The nanobody covered a mostly helical surface of a FaeA-like protein from Enterobacteriaceae, where a run of charged side chains lay beside a hydrophobic patch extending toward the C-terminus. All structures and binding outcomes described here came from computation, and none from experiment.

Target sequence: MHSRCDVYDKIIRFMEERNASVSPLKTREIADGCEMSVYLALYYLRELNRQHIVEPDRSGKGSAIYWHLVN

Starting nanobody: DVQLVESGGGLVQPGGSLRLSCAASGRTKYLRQLGWFRQAPGKEREFIGAINTVTGSTYYALSEYGRFTISRDNSKNTLYLQMNSLRPEDTAVYYCAAAYLNGSTAPEGYNYWGQGTLVTVSS

In silico complex, binder last:
């Protein structure tokens, strides 16, 4: 359905629209908003992290991962 | 959204030089690679080279042999392709492209494309 490069744009656009540089989003929120599984969303978010586009916000062991857009 | 607009194409004699420009606008903040492709009649799009928007490092197709140079202005909104020692086989439509991920030399790895600018190298 989507090329890999189209998926990155979809995630970034969703995060921009939700002001994720200020208000971090859970992986599930991103997955639901971009119509993909949580596991696939996590895969793409880790790739975006390697590109310094997003950063995880970890608040402790076992916590949901929140993601923000790099300023 | 992201818009890429190429300019600077035209007719040039063999051995001549030409500089292409690509103006980027819109949601450009997270683009991590800017590149140039070309497409000659009847051929697939061919990767020329790219620049990493964070480090400024450039990467070129091996077949290029140093005749082309990619650079970017200080505003980081304009990408350039300097082409020297032009040959008839360089005749093509030249495309600017942008990606969120570095490292791709394939068109499928690029998220946004310009309309192209025609370069004709002929006597």
């Amino acid at each position: 359905m989507h090329s890999r490069c189209d998926v990155y744009d979809k995630i970034i656009r969703f995060m921009e629209e939700r002001n994720a540089s200020v208000s971090p989003l859970k992986t599930r929120e991103i997955a639901d908003g971009c119509e993909m599984s949580v596991y696939l969303a996590l895969y793409y978010l880790r790739e975006l992290n390697r590109q310094h586009i997003v950063e995880p916000d970890r608040s402790g062991k076992g916590s949901a991962i929140y993601w923000h857009l790099v300023n | 959204d992201v818009q890429l607009v190429e300019s600077g194409g035209g007719l040039v004699q063999p051995g001549g030089s030409l500089r292409l420009s690509c103006a980027a606008s819109g949601r450009t903040k997270y683009l991590r690679q800017l590149g140039w492709f070309r497409q000659a009649p009847g051929k697939e799009r061919e990767f020329i080279g790219a620049i990493n928007t964070v480090t400024g490092s450039t990467y070129y197709a091996l077949s290029e042999y140093g005749r082309f140079t990619i650079s970017r202005d200080n505003s980081k909104n304009t990408l350039y392709l300097q082409m020297n020692s032009l040959r008839p086989e360089d005749t093509a439509v030249y495309y600017c492209a942008a990606a969120y991920l570095n490292g791709s030399t394939a068109p499928e790895g690029y998220n946004y494309w310009g309309q192209g600018t025609l370069v004709t190298v002929s006597s």

Numbering is sequential along each chain and follows no antibody scheme. In the starting model, the binder's CDR1 reached from target Asp9 and Glu16 across Ile12 and Ile53 to Leu69 and Asn71. Its CDR3 lay against target Cys5, Tyr8, Asp9 and Gln51 and also touched both isoleucines. Each mutant was made from the best design so far and compared with it.

## Mutant 1: N102G

Binder Asn102, in CDR3, hydrogen-bonded to target Gln51 through both its backbone and its side chain. Replacing it with glycine was predicted to be harmful, so the starting design stayed in place. Gly102 kept only the backbone bond. Losing the amide may have mattered, and glycine probably also made the loop more flexible and costlier to hold in its bound shape.

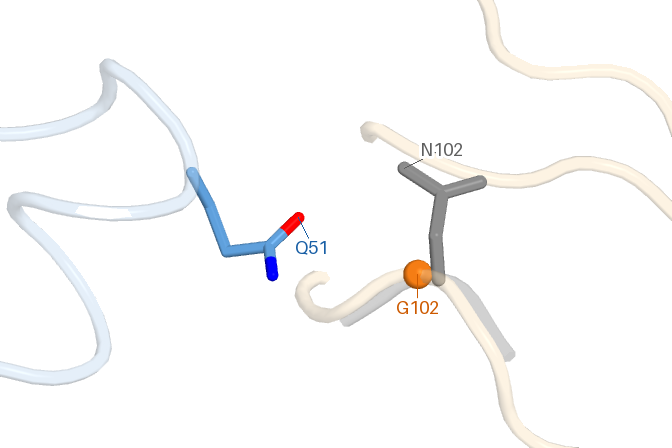
N102G beside target Gln51, with the old side chain in gray, the new residue in orange and the target in blue. Each close-up shows one of several predicted models, with close polar atoms joined by dashes; some don't hold up in repeat predictions, and the text doesn't count them.

## Mutant 2: L101I

This replacement swapped binder Leu101, which rested against target Tyr8 and Gln51, for its isomer. The predicted effect was positive, and L101I was carried forward. Ile101 touched the same target residues, so no new partner explained the gain. Isoleucine branches closer to the backbone, which may have steadied CDR3 or fitted this surface more closely.

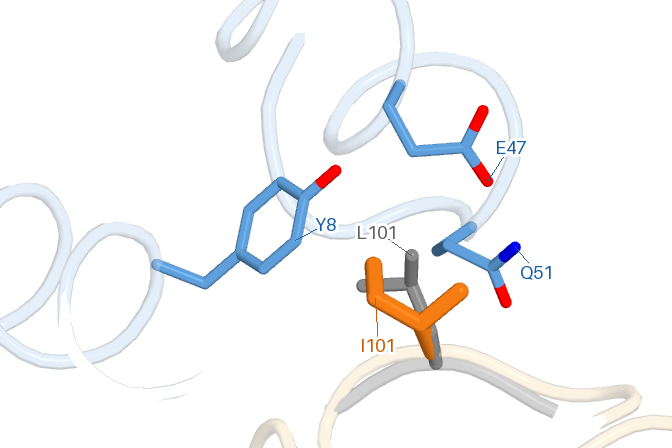
L101I with target Tyr8, Glu47 and Gln51.

## Mutant 3: N111K

In the binder's CDR3, Asn111 lay against target Cys5 and hydrogen-bonded to its backbone. A lysine here was predicted to be helpful, and it joined L101I in the best design so far. Lys111 gave up that hydrogen bond but packed along target Cys5 and Asp9 and formed a salt bridge with Asp6. A long, positively charged side chain probably suited this acidic stretch of helix better than a short, neutral one.

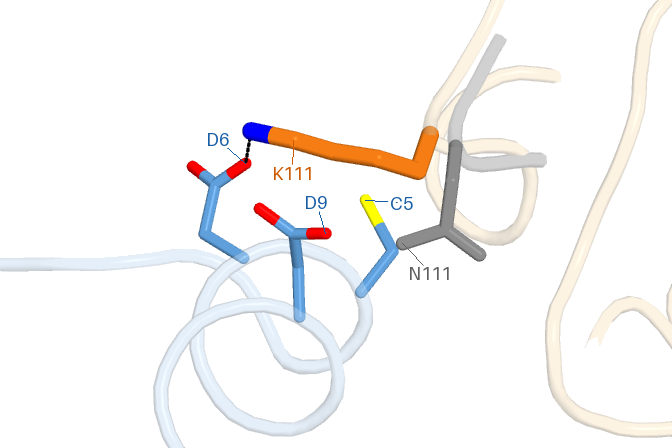
N111K with target Cys5, Asp6 and Asp9.

## Mutant 4: Y30M

Methionine took the place of binder Tyr30, a CDR1 residue that sat among target Ile12, Glu16, Ile53 and Leu69 and hydrogen-bonded to the backbone of Val70. The predicted effect was strongly negative, and tyrosine was kept.

Met30 still reached target Ile12, Ile53 and Leu69, but lost Glu16 and the Val70 bond. Elsewhere, binder Tyr100 lost touch with target Ile53, while binder Lys111 gained a salt bridge to Asp9. Hydrophobicity alone was apparently insufficient at a site where tyrosine offered both a rigid ring and a hydroxyl.

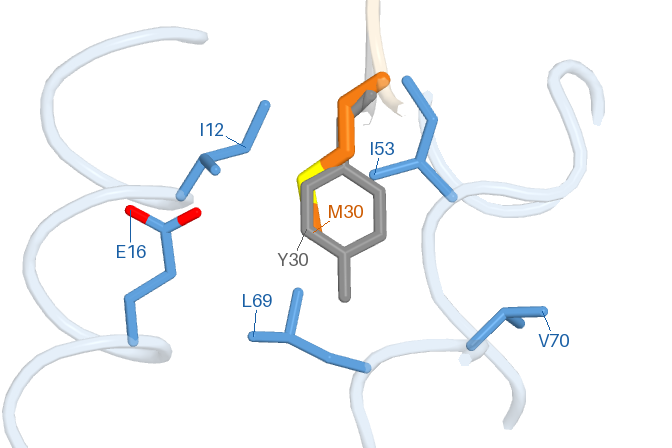
Y30M among target Ile12, Glu16, Ile53, Leu69 and Val70.

## Mutant 5: Y100N

From CDR3, binder Tyr100 contacted target Tyr8, Asp9, Ile12 and Ile53, with a hydrogen bond to Asp9. Shrinking it to asparagine was predicted to be harmful, and the replacement was dropped. Asn100 touched only target Ile12. Although an amide can form hydrogen bonds, this one was probably too short to reach Asp9 or cover the surface under the ring.

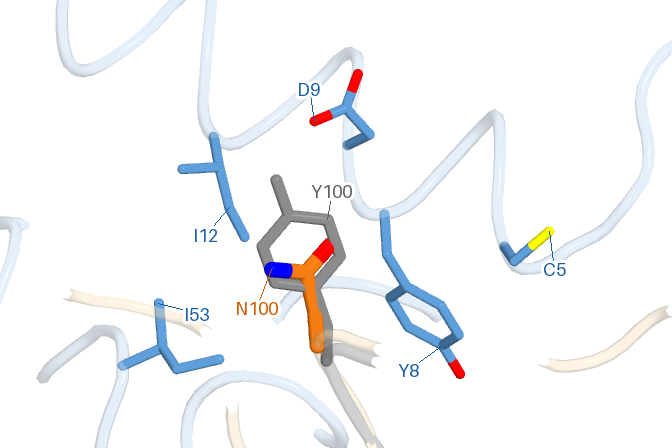
Y100N with target Cys5, Tyr8, Asp9, Ile12 and Ile53.

## Mutant 6: Y100K

The same binder tyrosine, spanning target Tyr8, Asp9, Ile12 and Ile53, was next changed to lysine. This was predicted to be very harmful, so Tyr100 stayed. The mutant could not be placed reliably on the target, which left the lysine's contacts unknown. Taken with Y100N, the result suggested that this site favored aromatic packing, and that a nearby aspartate did not make it a good home for a positive charge.

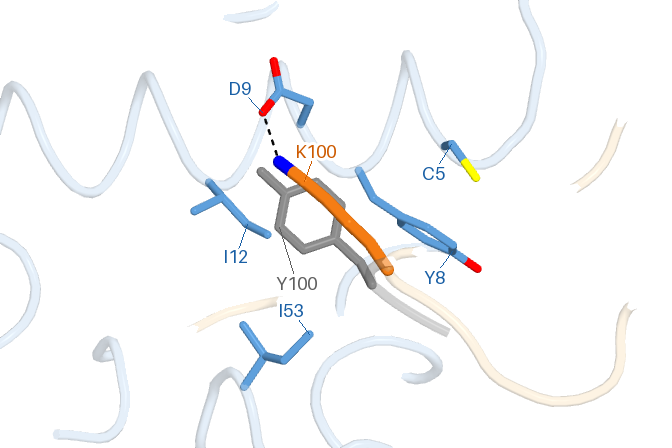
Y100K with target Cys5, Tyr8, Asp9, Ile12 and Ile53.

## Mutant 7: Y110L

Binder Tyr110, in CDR3, only grazed target Cys5 before it was replaced with leucine. The change had a positive predicted effect and was carried forward with L101I and N111K.

Leu110 was just as marginal to the interface, but other contacts shifted. Binder Arg32 now packed against target Gln51, binder Lys111 added a salt bridge to Asp9, and binder Asn102 lost its side-chain bond to Gln51. The benefit was probably indirect, perhaps through a small change in how CDR3 settled.

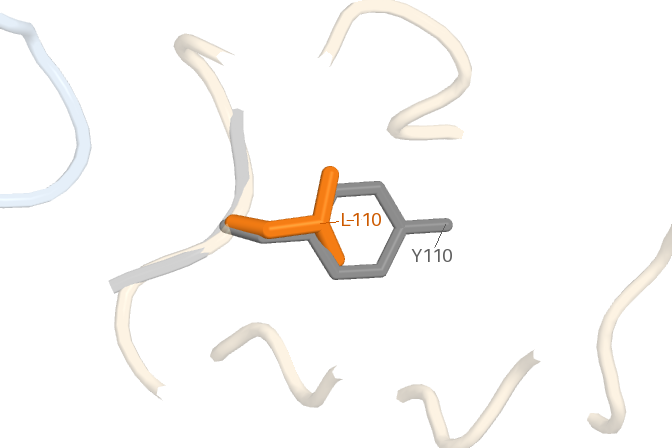
Y110L, with no target residue close enough to be drawn.

## Mutant 8: R32N

Arg32 in the binder's CDR1 hydrogen-bonded to the backbone of target Gln51 and His52 and leaned on Gln51 and Ile53. Asparagine in its place was predicted to be harmful and was not kept. Asn32 retained only the bond to the Gln51 backbone, and binder Lys111 lost its salt bridge to target Asp9. Arginine's value here seemed to lie in its reach and its ability to donate hydrogen bonds to neighboring carbonyls.

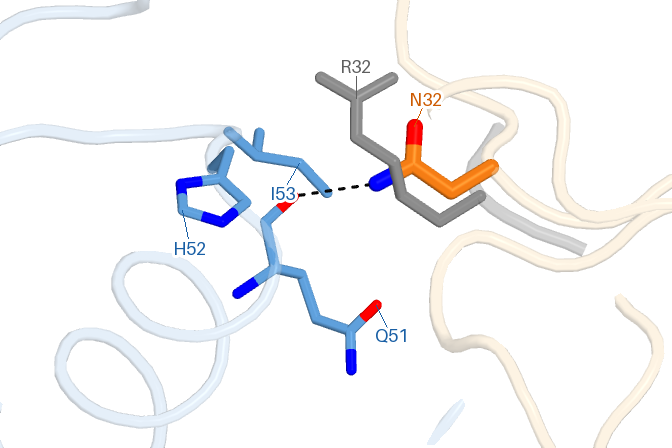
R32N beside target Gln51, His52 and Ile53.

## Mutant 9: L110F

This mutant put a ring back at binder position 110, where leucine had little contact with the target beyond brushing Cys5. The predicted effect was negative, and leucine remained. Phe110 likewise hardly met Cys5, while binder Arg32 no longer packed against target Gln51. Both aromatic residues tried here ranked below leucine and lacked that contact, suggesting that a ring subtly altered the seating of the loops.

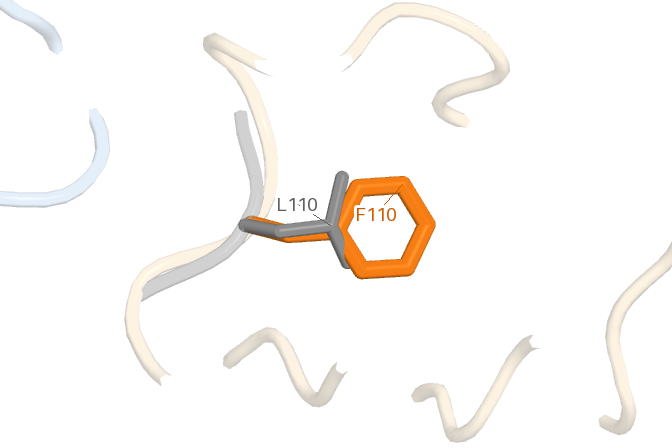
L110F, with no target residue within drawing range.

## Mutant 10: N102G

Glycine was tried again at binder Asn102, which by now bonded to target Gln51 through its backbone alone. In this background the replacement was predicted to be very harmful, and Asn102 was retained. Gly102 preserved the backbone bond, so the contacts did not explain the penalty. A loosened CDR3 would fit both glycine results better than the loss of a side-chain hydrogen bond would.

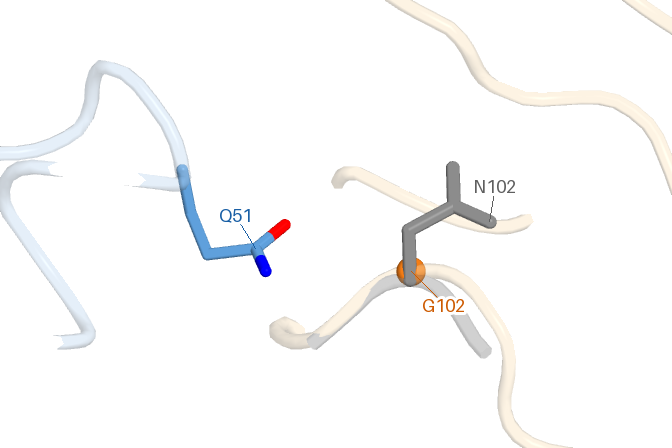
N102G in the later background, beside target Gln51.

## Mutant 11: R27L

Binder Arg27, in CDR1, formed salt bridges with target Asp9 and Glu16 while lying against the like-charged Arg13. Exchanging it for leucine had a strongly negative predicted effect, and arginine stayed. Leu27 made no lasting contact with the target, and binder Tyr30 lost its bond to the backbone of target Val70. Any relief from charge repulsion was apparently outweighed by the missing salt bridges.

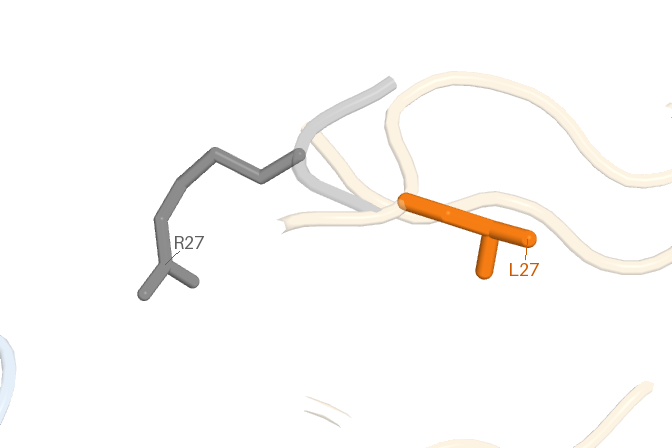
R27L, with the old binder laid onto the new pose and no target residue near enough to be drawn.

## Mutant 12: R27G

Here glycine removed the side chain of binder Arg27, which had reached past target Arg13 to Asp9 and Glu16. The mutant was predicted to suffer a large negative effect and was set aside. Gly27 found no stable partner, and binder Arg32 stopped packing against target Gln51. Since glycine fared poorly too, the trouble with leucine was more likely the absence of arginine's interactions than a clash.

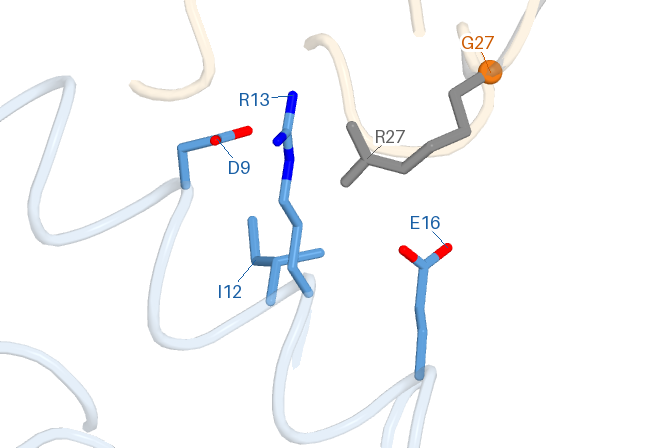
R27G with target Asp9, Ile12, Arg13 and Glu16.

## Mutant 13: R27F

Phenylalanine was next substituted for binder Arg27, the partner of target Asp9 and Glu16. It was predicted to be harmful, though less so than leucine or glycine, and was not adopted. Phe27 lay across target Ile12, Arg13 and Glu16, while binder Tyr30 lost its contact with Glu16. Packing a ring on the helix probably recovered part of what the salt bridges had provided.

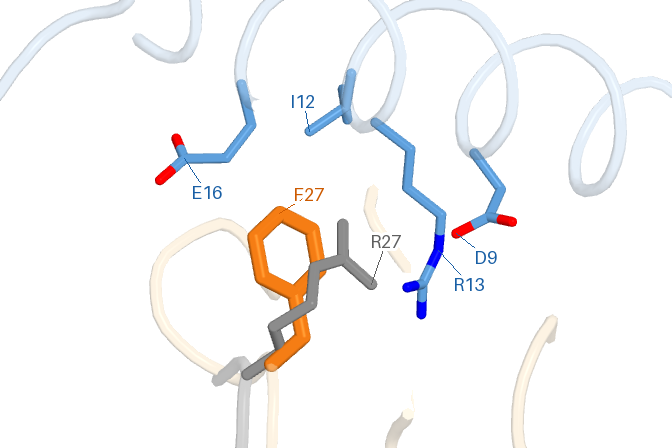
R27F with target Asp9, Ile12, Arg13 and Glu16.

## Mutant 14: E108F

Binder Glu108, a CDR3 residue in glancing contact with target Ser3 and Cys5, was changed to phenylalanine. The replacement was predicted to be very harmful, so glutamate was kept. Phe108 merely skimmed Cys5, and the contacts offered no explanation for so large a drop. A bulky hydrophobic group may have disturbed the loop's own conformation.

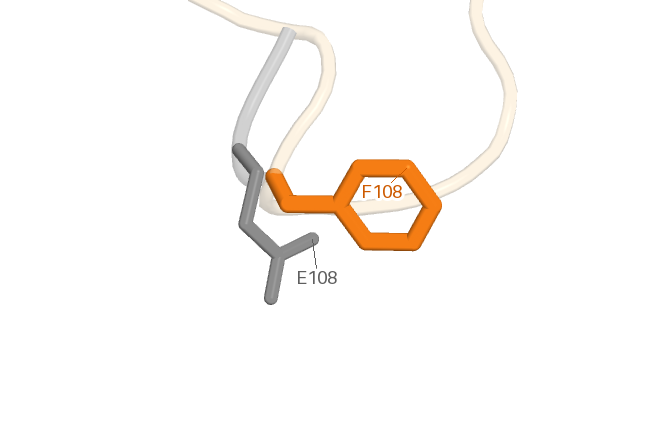
E108F, with no target residue close enough to appear.

## Mutant 15: R27Y

This replacement put tyrosine at binder Arg27, which bridged target Asp9 and Glu16 alongside Arg13. Its predicted effect was negative, leaving arginine in place. Tyr27 packed against target Ile12, Arg13 and Glu16 and hydrogen-bonded to Glu16, which binder Tyr30 again ceased to touch. As with phenylalanine, the ring seemed a partial substitute, and even with a hydroxyl it did not match the charged side chain.

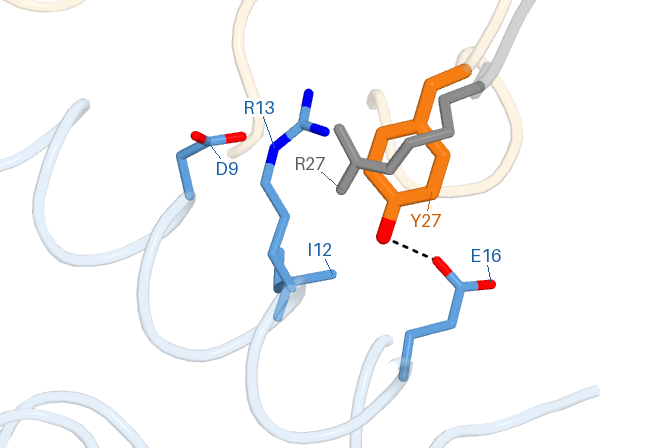
R27Y with target Asp9, Ile12, Arg13 and Glu16.

## Mutant 16: E108D

Binder Glu108, at the fringe of the interface near target Ser3 and Cys5, was shortened to aspartate. This was predicted to be harmless but brought no gain, and the best design so far kept glutamate. Asp108 had the same faint contacts. Compared with E108F, the result suggested that charge or polarity mattered more here than exact length.

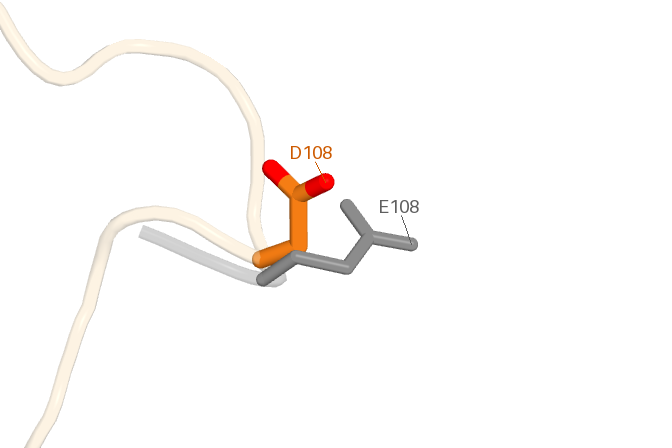
E108D, with no target residue near enough to be shown.

## The best design and what the predictions favored

The best design overall carried L101I, Y110L and N111K, all in CDR3. Its predicted binding was far better than that of the starting nanobody, and its interface was modelled with confidence.

Final nanobody: DVQLVESGGGLVQPGGSLRLSCAASGRTKYLRQLGWFRQAPGKEREFIGAINTVTGSTYYALSEYGRFTISRDNSKNTLYLQMNSLRPEDTAVYYCAAAYINGSTAPEGLKYWGQGTLVTVSS

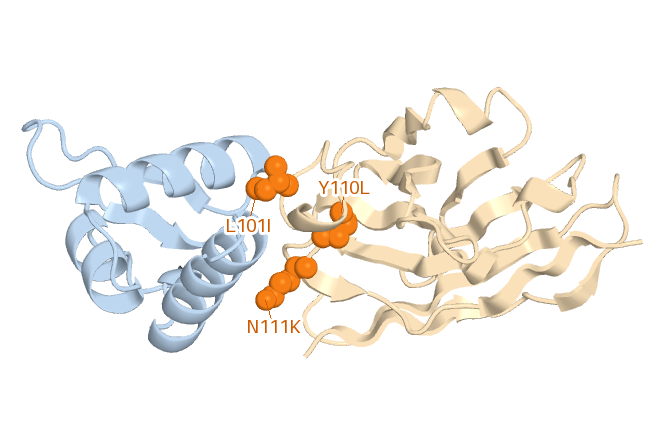
The whole final complex, with the target in pale blue, the binder in pale orange and the side chains that differ from the start as orange spheres.

The predictions favored tyrosines at binder positions 30 and 100, covering the patch around target Ile12 and Ile53 while hydrogen-bonding at its edges. Around them they favored long, positive side chains: Arg27 for target Asp9 and Glu16, Lys111 for target Asp6 and Asp9, and Arg32 for the backbone of target Gln51 and His52. In the rest of CDR3 they preferred isoleucine at 101, asparagine at 102, an acidic residue at 108 and leucine at 110, possibly because these shaped the loop.

By the same predictions, the replacements to avoid in the binder were those that removed the ring at 30 or 100, took the charge from 27, shortened 32, put glycine at 102, or placed an aromatic side chain at 108 or 110.